Binder mutations at the helical surface of a DUF4351 protein

The target is a DUF4351 domain-containing protein from Bacillota, and the sequence used may be a single domain of it.

Target sequence: MDQLFQRFENQGIEKGEAIGIEKTLKEQLKVKLGTISSPLEEKLTTTSLEKLNVLTLNIFNINSEEDVLKIIC

The site is almost entirely helical. It runs from a hydrophobic patch around Leu4, Phe5, Phe8 and Ile13, past Glu17, to a surface that includes Ile21, Gln28, Thr56 and Phe60. The binder is a 93-residue minibinder that meets this site with two helices.

Starting binder sequence: SSPSERARQRLIRKIQRRIASLKFSRAVYQNNLRTYQQNYVEGRRGAREGPDPARGADDARKAKALIPITKDVIAHLNGLIALLQSLLAEAKS

Predicted complex (target, then binder):
């Protein structure tokens, strides 16, 4: 049992999910907005999975960097 | 039930909750993919027949770029789900 628990924890599932979603959001925003600023790229890297998910749910309502910041800040 | 069995059941439920969360995220991206595919078709039509062909072409270009990006995250999530399903089967055995 403890070995199975350790294997589950060692998979890093939450971290892997967050990295994949963050990468996808950066790519989507670059396409939608043309470019994104370095400060926004850095902010996305430190944004929680919960807020990244909210941003994803609202992706079609994003028209500016300000719209992104209203969700993740 | 024994402490060991209760711990096993807690692990099973934790894995099941993670799978459900990943499936929800996947469903959101699957919906986004359908929207981008529709935007591509509509953008191409706008470029051929619309009142603003340049906007139609731009819409199609953006959608064409967003489709593979969205497919990639769906594939990533499928990989995480499959890994957890394997661990779940082992925990239940």
């Amino acid at each position: 049992m403890d070995q199975l628990f350790q294997r589950f924890e060692n998979q890093g599932i939450e971290k892997g999910e967050a990295i994949g979603i963050e990468k996808t959001l950066k790519e989507q925003l670059k396409v939608k907005l043309g470019t994104i600023s370095s400060p926004l790229e850095e902010k996305l890297t430190t944004t929680s999975l919960e807020k990244l998910n909210v941003l994803t749910l609202n992706i079609f309502n994003i028209n500016s960097e300000e719209d992104v910041l209203k969700i993740i800040c | 039930s024994s402490p060991s069995e209760r711990a096993r059941q807690r692990l099973i439920r934790k894995i099941q909750r993670r799978i459900a969360s990943l499936k929800f995220s996947r469903a959101v991206y699957q919906n986004n993919l359908r929207t981008y595919q529709q935007n591509y078709v509509e953008g191409r039509r706008g470029a051929r027949e619309g009142p603003d062909p340049a906007r139609g072409a731009d819409d199609a270009r953006k959608a064409k770029a967003l489709i593979p990006i969205t497919k990639d995250v769906i594939a990533h999530l499928n990989g995480l789900i499959a890994l957890l399903q394997s661990l779940l089967a082992e925990a239940k055995s």

Every structure and binding outcome described here comes from computational prediction rather than measurement. Each step mutates the best binder so far, called the incumbent, and mutations are carried forward only when they improve on it.

Step 1 is N32L+E90R. Binder Asn32, in helix 1, rests against target Phe60, while Glu90, in helix 2, touches target Leu4 and forms a salt bridge with Arg7. The variant is predicted to associate far less readily than the incumbent. Leu32 contacts target Ile59 and Phe60, and Arg90 keeps the Leu4 contact but sits close to the positive Arg7. Trading attraction for repulsion is a plausible cause, although neither mutation is tested alone.

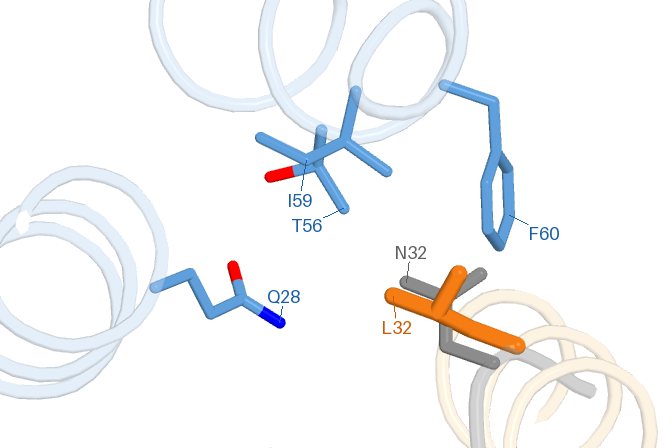
N32L near target Gln28, Thr56, Ile59 and Phe60, with the old side chain gray, the new one orange and target residues blue. Only one of the repeated predictions is pictured each time, with dashes for its possible hydrogen bonds; the discussion ignores those that don't recur across predictions.

Step 2, L83E, replaces a helix 2 leucine that lies against target Gln11. Its predicted binding is judged worse than the incumbent's. Glu83 only grazes target Gln11 and Ile13, so the binder probably gives up packing without gaining a partner for the new charge.

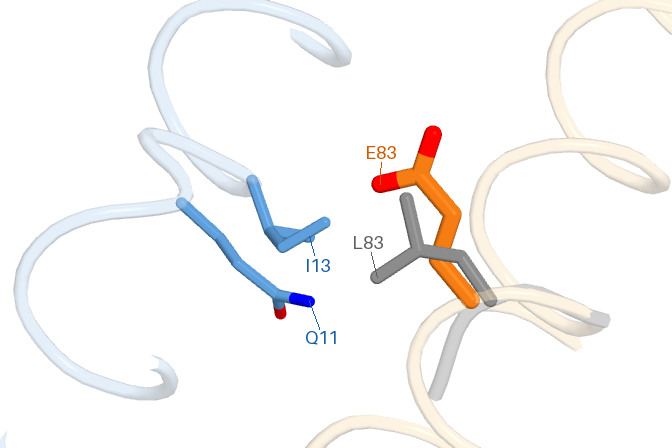
L83E beside target Gln11 and Ile13.

Step 3 is Y29F+L87F. In helix 1, Tyr29 touches target Ile21 and Thr56 and hydrogen-bonds to the latter; in helix 2, Leu87 touches target Arg7 and Phe8. The modelled interaction is stronger, and this variant becomes the incumbent. Phe29 keeps the packing without the hydrogen bond, and Phe87 additionally reaches target Leu4 and Gln11. Elsewhere, binder Thr70 gains a hydrogen bond to target Gln28. Broader packing may explain the gain, but neither mutation can be credited separately.

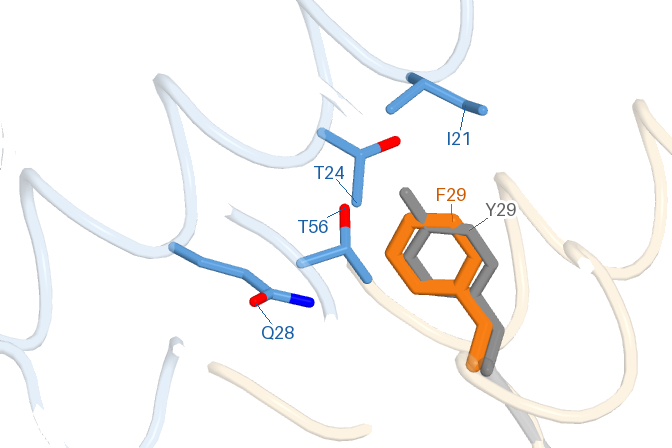
Y29F among target Ile21, Thr24, Gln28 and Thr56.

Step 4, F29L, removes the ring that meets target Ile21 and Thr56. The variant is expected to associate less readily than the incumbent. Leu29 touches target Ile21 and Thr24 but no longer Thr56, and helix 2 loses contacts, including the Thr70 hydrogen bond. Leucine seems too small to fill the space as the ring does.

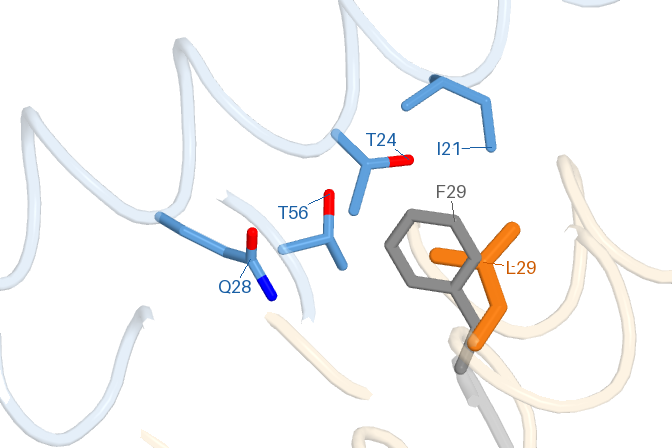
F29L among target Ile21, Thr24, Gln28 and Thr56.

Step 5, F29R, puts a charged side chain in place of the same ring against target Ile21 and Thr56. Computed binding is far worse. Arg29 retains both contacts and hydrogen-bonds to Thr56, but binder Ser25 and Tyr36 lose their hydrogen bonds to target Glu17 and Gln28, respectively. Partly burying a charge beside an isoleucine probably costs more than the new bond repays.

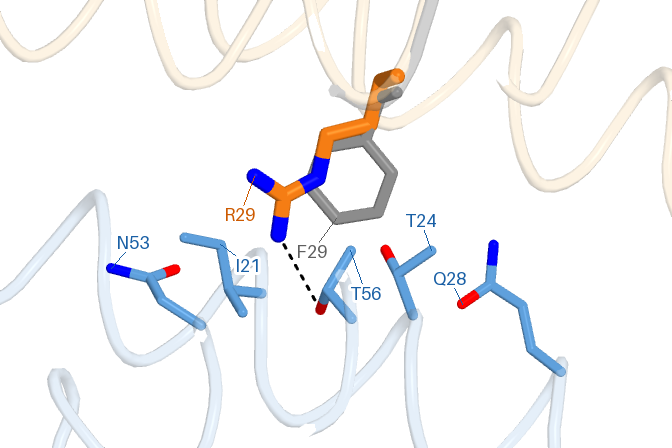
F29R with target Ile21, Thr24, Gln28, Asn53 and Thr56.

Step 6, F87M, changes the helix 2 residue covering target Leu4, Arg7, Phe8 and Gln11. The predicted interaction is about as strong as in the incumbent, which keeps Phe87. Met87 reaches the same residues, suggesting that a long nonpolar chain can stand in for the ring.

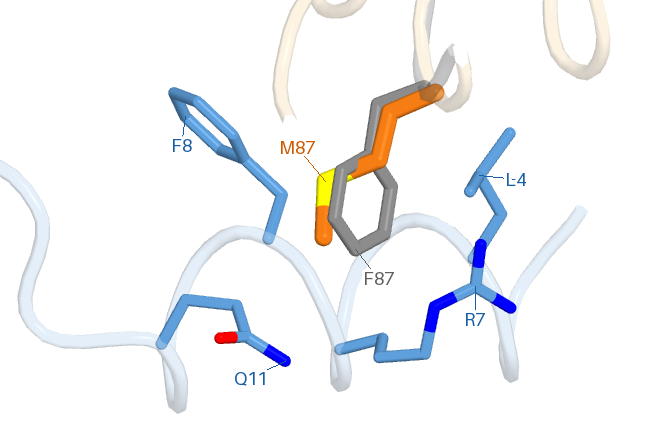
F87M with target Leu4, Arg7, Phe8 and Gln11.

Step 7, L80T, shortens a helix 2 side chain that leans on target Glu17. The variant is predicted to associate far less readily. Thr80 makes no lasting contact, and hydrogen bonds disappear between binder Ser25 and target Glu17 and between binder His76 and the backbone of target Gly16. The leucine's bulk may keep the middle of the interface seated.

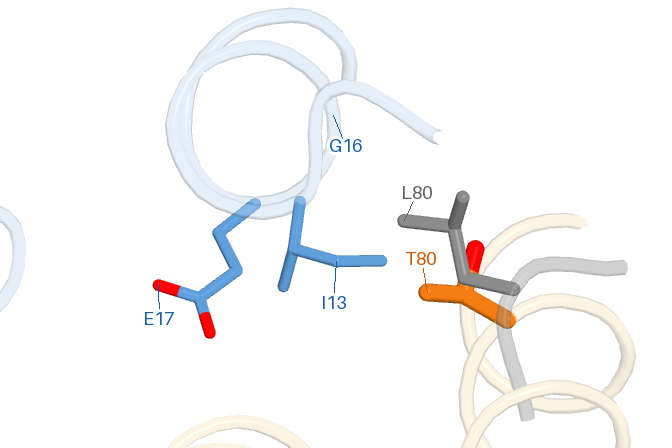
L80T near target Ile13, Gly16 and Glu17.

Step 8, L84A, trims a helix 2 leucine in contact with target Phe8 and Ile13. Predicted binding is judged better, and the variant becomes the incumbent. Ala84 hardly reaches either residue, but binder Arg18 gains packing against target Phe8 and Glu14, and binder Ser21 hydrogen-bonds to target Glu17. Some contacts lapse, including those of binder Leu11 and Lys14 with target Phe8. The smaller residue may let the helices settle into a better fit.

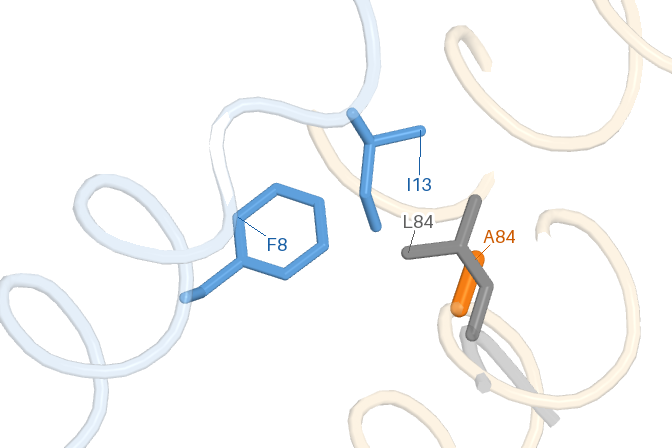
L84A beside target Phe8 and Ile13.

Step 9, F87R, exchanges the ring lying across target Leu4, Arg7, Phe8 and Gln11 for arginine. The modelled interaction is weaker than in the incumbent. Arg87 forms a salt bridge with target Glu9 but abandons the ring's contacts, and binder Arg8 and Leu11 lose their packing around target Met1, Leu4 and Phe5. The ion pair apparently cannot replace that nonpolar coverage.

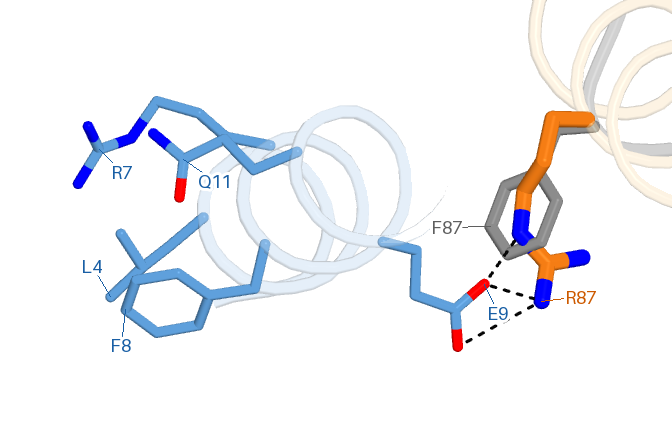
F87R with target Leu4, Arg7, Phe8, Glu9 and Gln11.

Step 10, V28L, lengthens a helix 1 residue that touches target Thr56 and Leu57. The variant is predicted to associate more readily and becomes the incumbent. Leu28 keeps both contacts and extends to target Asn53, so its longer reach probably buries more surface.

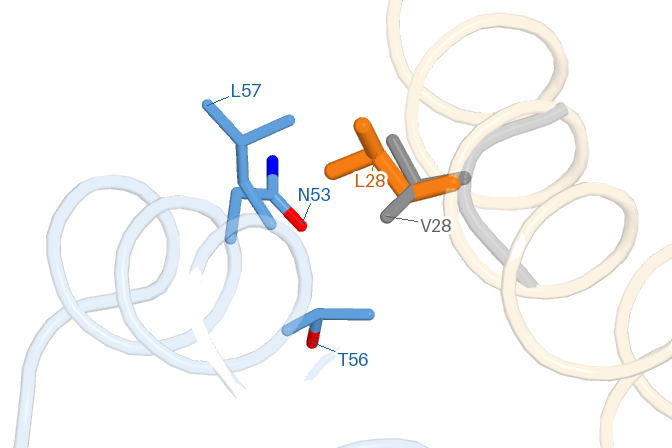
V28L against target Asn53, Thr56 and Leu57.

Step 11 is Y36L. In helix 1, Tyr36 lies against target Gln28, Lys32 and Phe60 and hydrogen-bonds to Gln28. Computed binding is roughly equivalent, so the tyrosine stays. Leu36 retains only target Phe60, while binder Asn32 gains contact with that ring and binder Val73 with target Ile21. These adjustments may offset the losses.

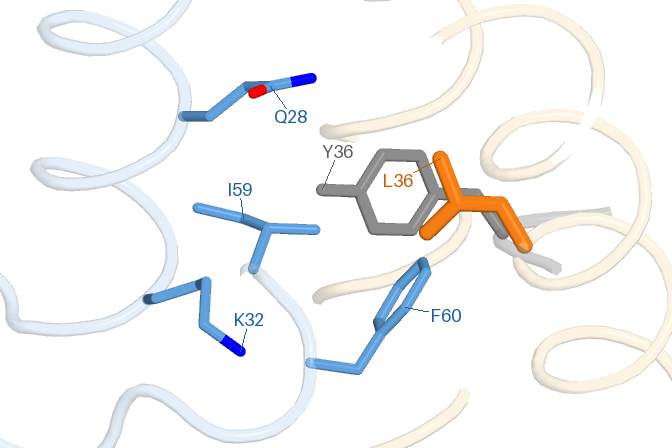
Y36L near target Gln28, Lys32, Ile59 and Phe60.

Step 12, L28F, enlarges the binder residue resting on target Asn53, Thr56 and Leu57. The predicted interaction is about as strong as in the incumbent, and Leu28 remains. Phe28 meets the same partners, which suggests that leucine already covers the useful surface.

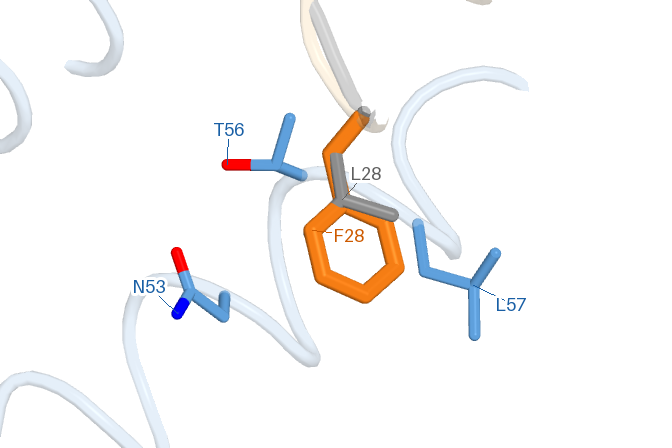
L28F against target Asn53, Thr56 and Leu57.

Step 13 is N32S. In the incumbent, Asn32 of helix 1 hydrogen-bonds to target Gln28 and the backbone of Thr56. The variant is expected to associate about as readily and is not retained. Ser32 touches target Phe60 instead, and binder Tyr36 loses its hold on target Gln28. These hydrogen bonds seem to add little overall, perhaps because water can satisfy the same groups.

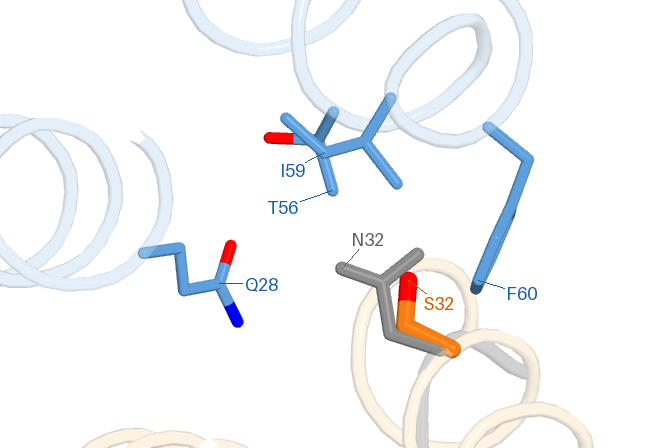
N32S near target Gln28, Thr56, Ile59 and Phe60.

Step 14, V73A, shrinks a helix 2 residue touching target Thr24. Predicted binding is judged about equivalent, leaving the incumbent in place. Ala73 still meets that threonine, so the valine's extra bulk appears dispensable.

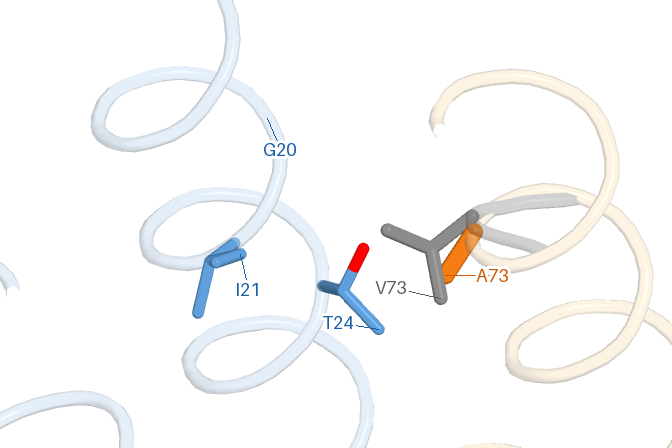
V73A beside target Gly20, Ile21 and Thr24.

Step 15, S21Q, replaces a helix 1 serine that hydrogen-bonds to target Glu17. The modelled interaction is about as strong as before, and Ser21 stays. Gln21 only brushes the glutamate, implying that this hydrogen bond is not essential.

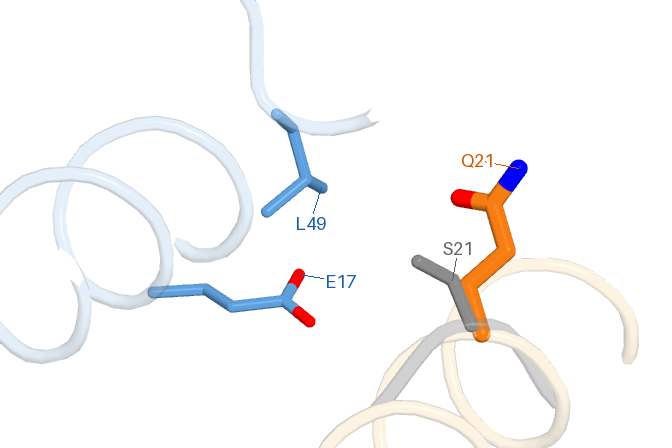
S21Q near target Glu17 and Leu49.

Step 16, S25D, alters the serine one turn along helix 1, which hydrogen-bonds to target Glu17 and Asn53. The variant is predicted to associate about as readily as the incumbent and is set aside. Asp25 keeps the bond to target Asn53 and touches Ile21, but brings its negative charge near Glu17. The added packing may balance the repulsion, though the contacts do not clearly explain the tolerance.

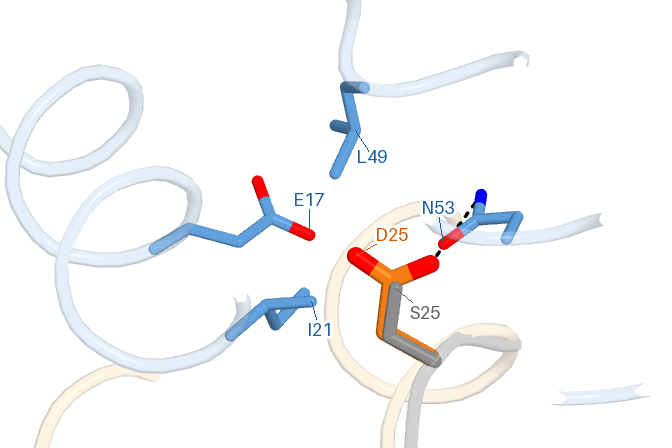
S25D with target Glu17, Ile21, Leu49 and Asn53.

Step 17, A84L, restores leucine where the helix 2 alanine only skims target Phe8 and Ile13. Computed binding is worse than the incumbent's. Leu84 presses on both again, but binder Arg18 loses its contacts with them and binder Leu22 parts from target Ile13. In agreement with step 8, bulk here appears to obstruct packing by helix 1.

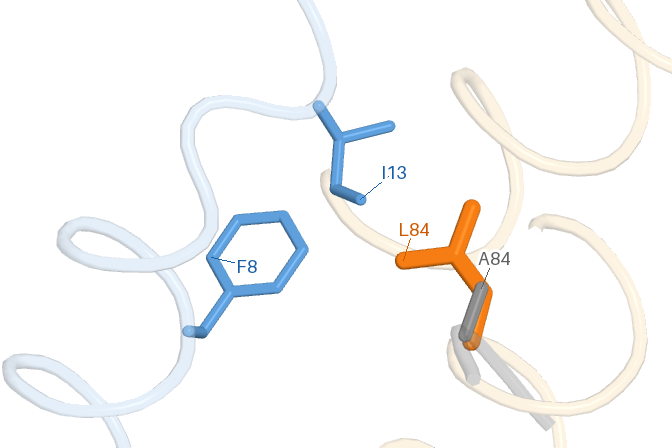
A84L beside target Phe8 and Ile13.

Step 18 is F87Y+A91G, both in helix 2. Phe87 covers target Leu4, Arg7, Phe8 and Gln11, while binder Ala91 scarcely reaches Leu4. The predicted interaction is about as strong as in the incumbent, which is kept. Tyr87 preserves the ring's contacts and adds a hydrogen bond to target Gln11, and Gly91 remains marginal. Both mutations may be neutral, or the new bond may offset glycine's poor helix propensity.

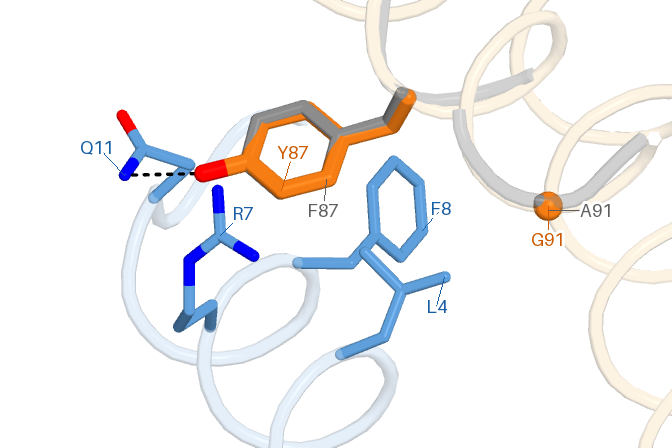
F87Y+A91G with target Leu4, Arg7, Phe8 and Gln11.

The best design overall is the incumbent from step 10, which carries V28L+Y29F+L84A+L87F. It is predicted to bind far better than the starting design, and its interface is modelled with confidence.

Final binder sequence: SSPSERARQRLIRKIQRRIASLKFSRALFQNNLRTYQQNYVEGRRGAREGPDPARGADDARKAKALIPITKDVIAHLNGLIALAQSFLAEAKS

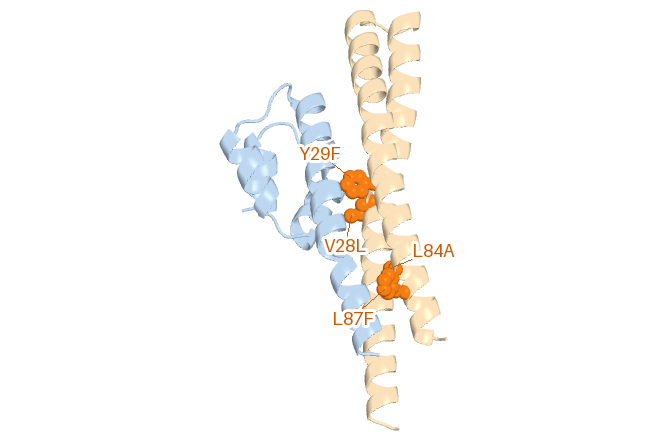
The whole final complex, with the target pale blue, the binder pale orange and the side chains that differ from the start as orange spheres.

The predictions favor a binder with well-fitted nonpolar side chains along the whole site. At one end, binder position 87 needs a large uncharged residue over target Leu4 and Phe8: phenylalanine, methionine or apparently tyrosine. In the middle, leucines are favored at binder positions 80 and 83, with alanine at 84 probably leaving room for helix 1 to reach target Phe8 and Ile13. Farther along, position 29 favors an aromatic ring against target Ile21 and Thr56, and position 28 favors leucine or phenylalanine across target Asn53, Thr56 and Leu57.

Binder positions 21, 25, 32, 36 and 73 each tolerate a substitution, even where it removes a hydrogen bond. The predictions disfavor arginine at 29 or 87, glutamate at 83, leucine at 29 or 84, and threonine at 80. They also suggest keeping binder Glu90 opposite target Arg7, although that evidence comes from a double mutation.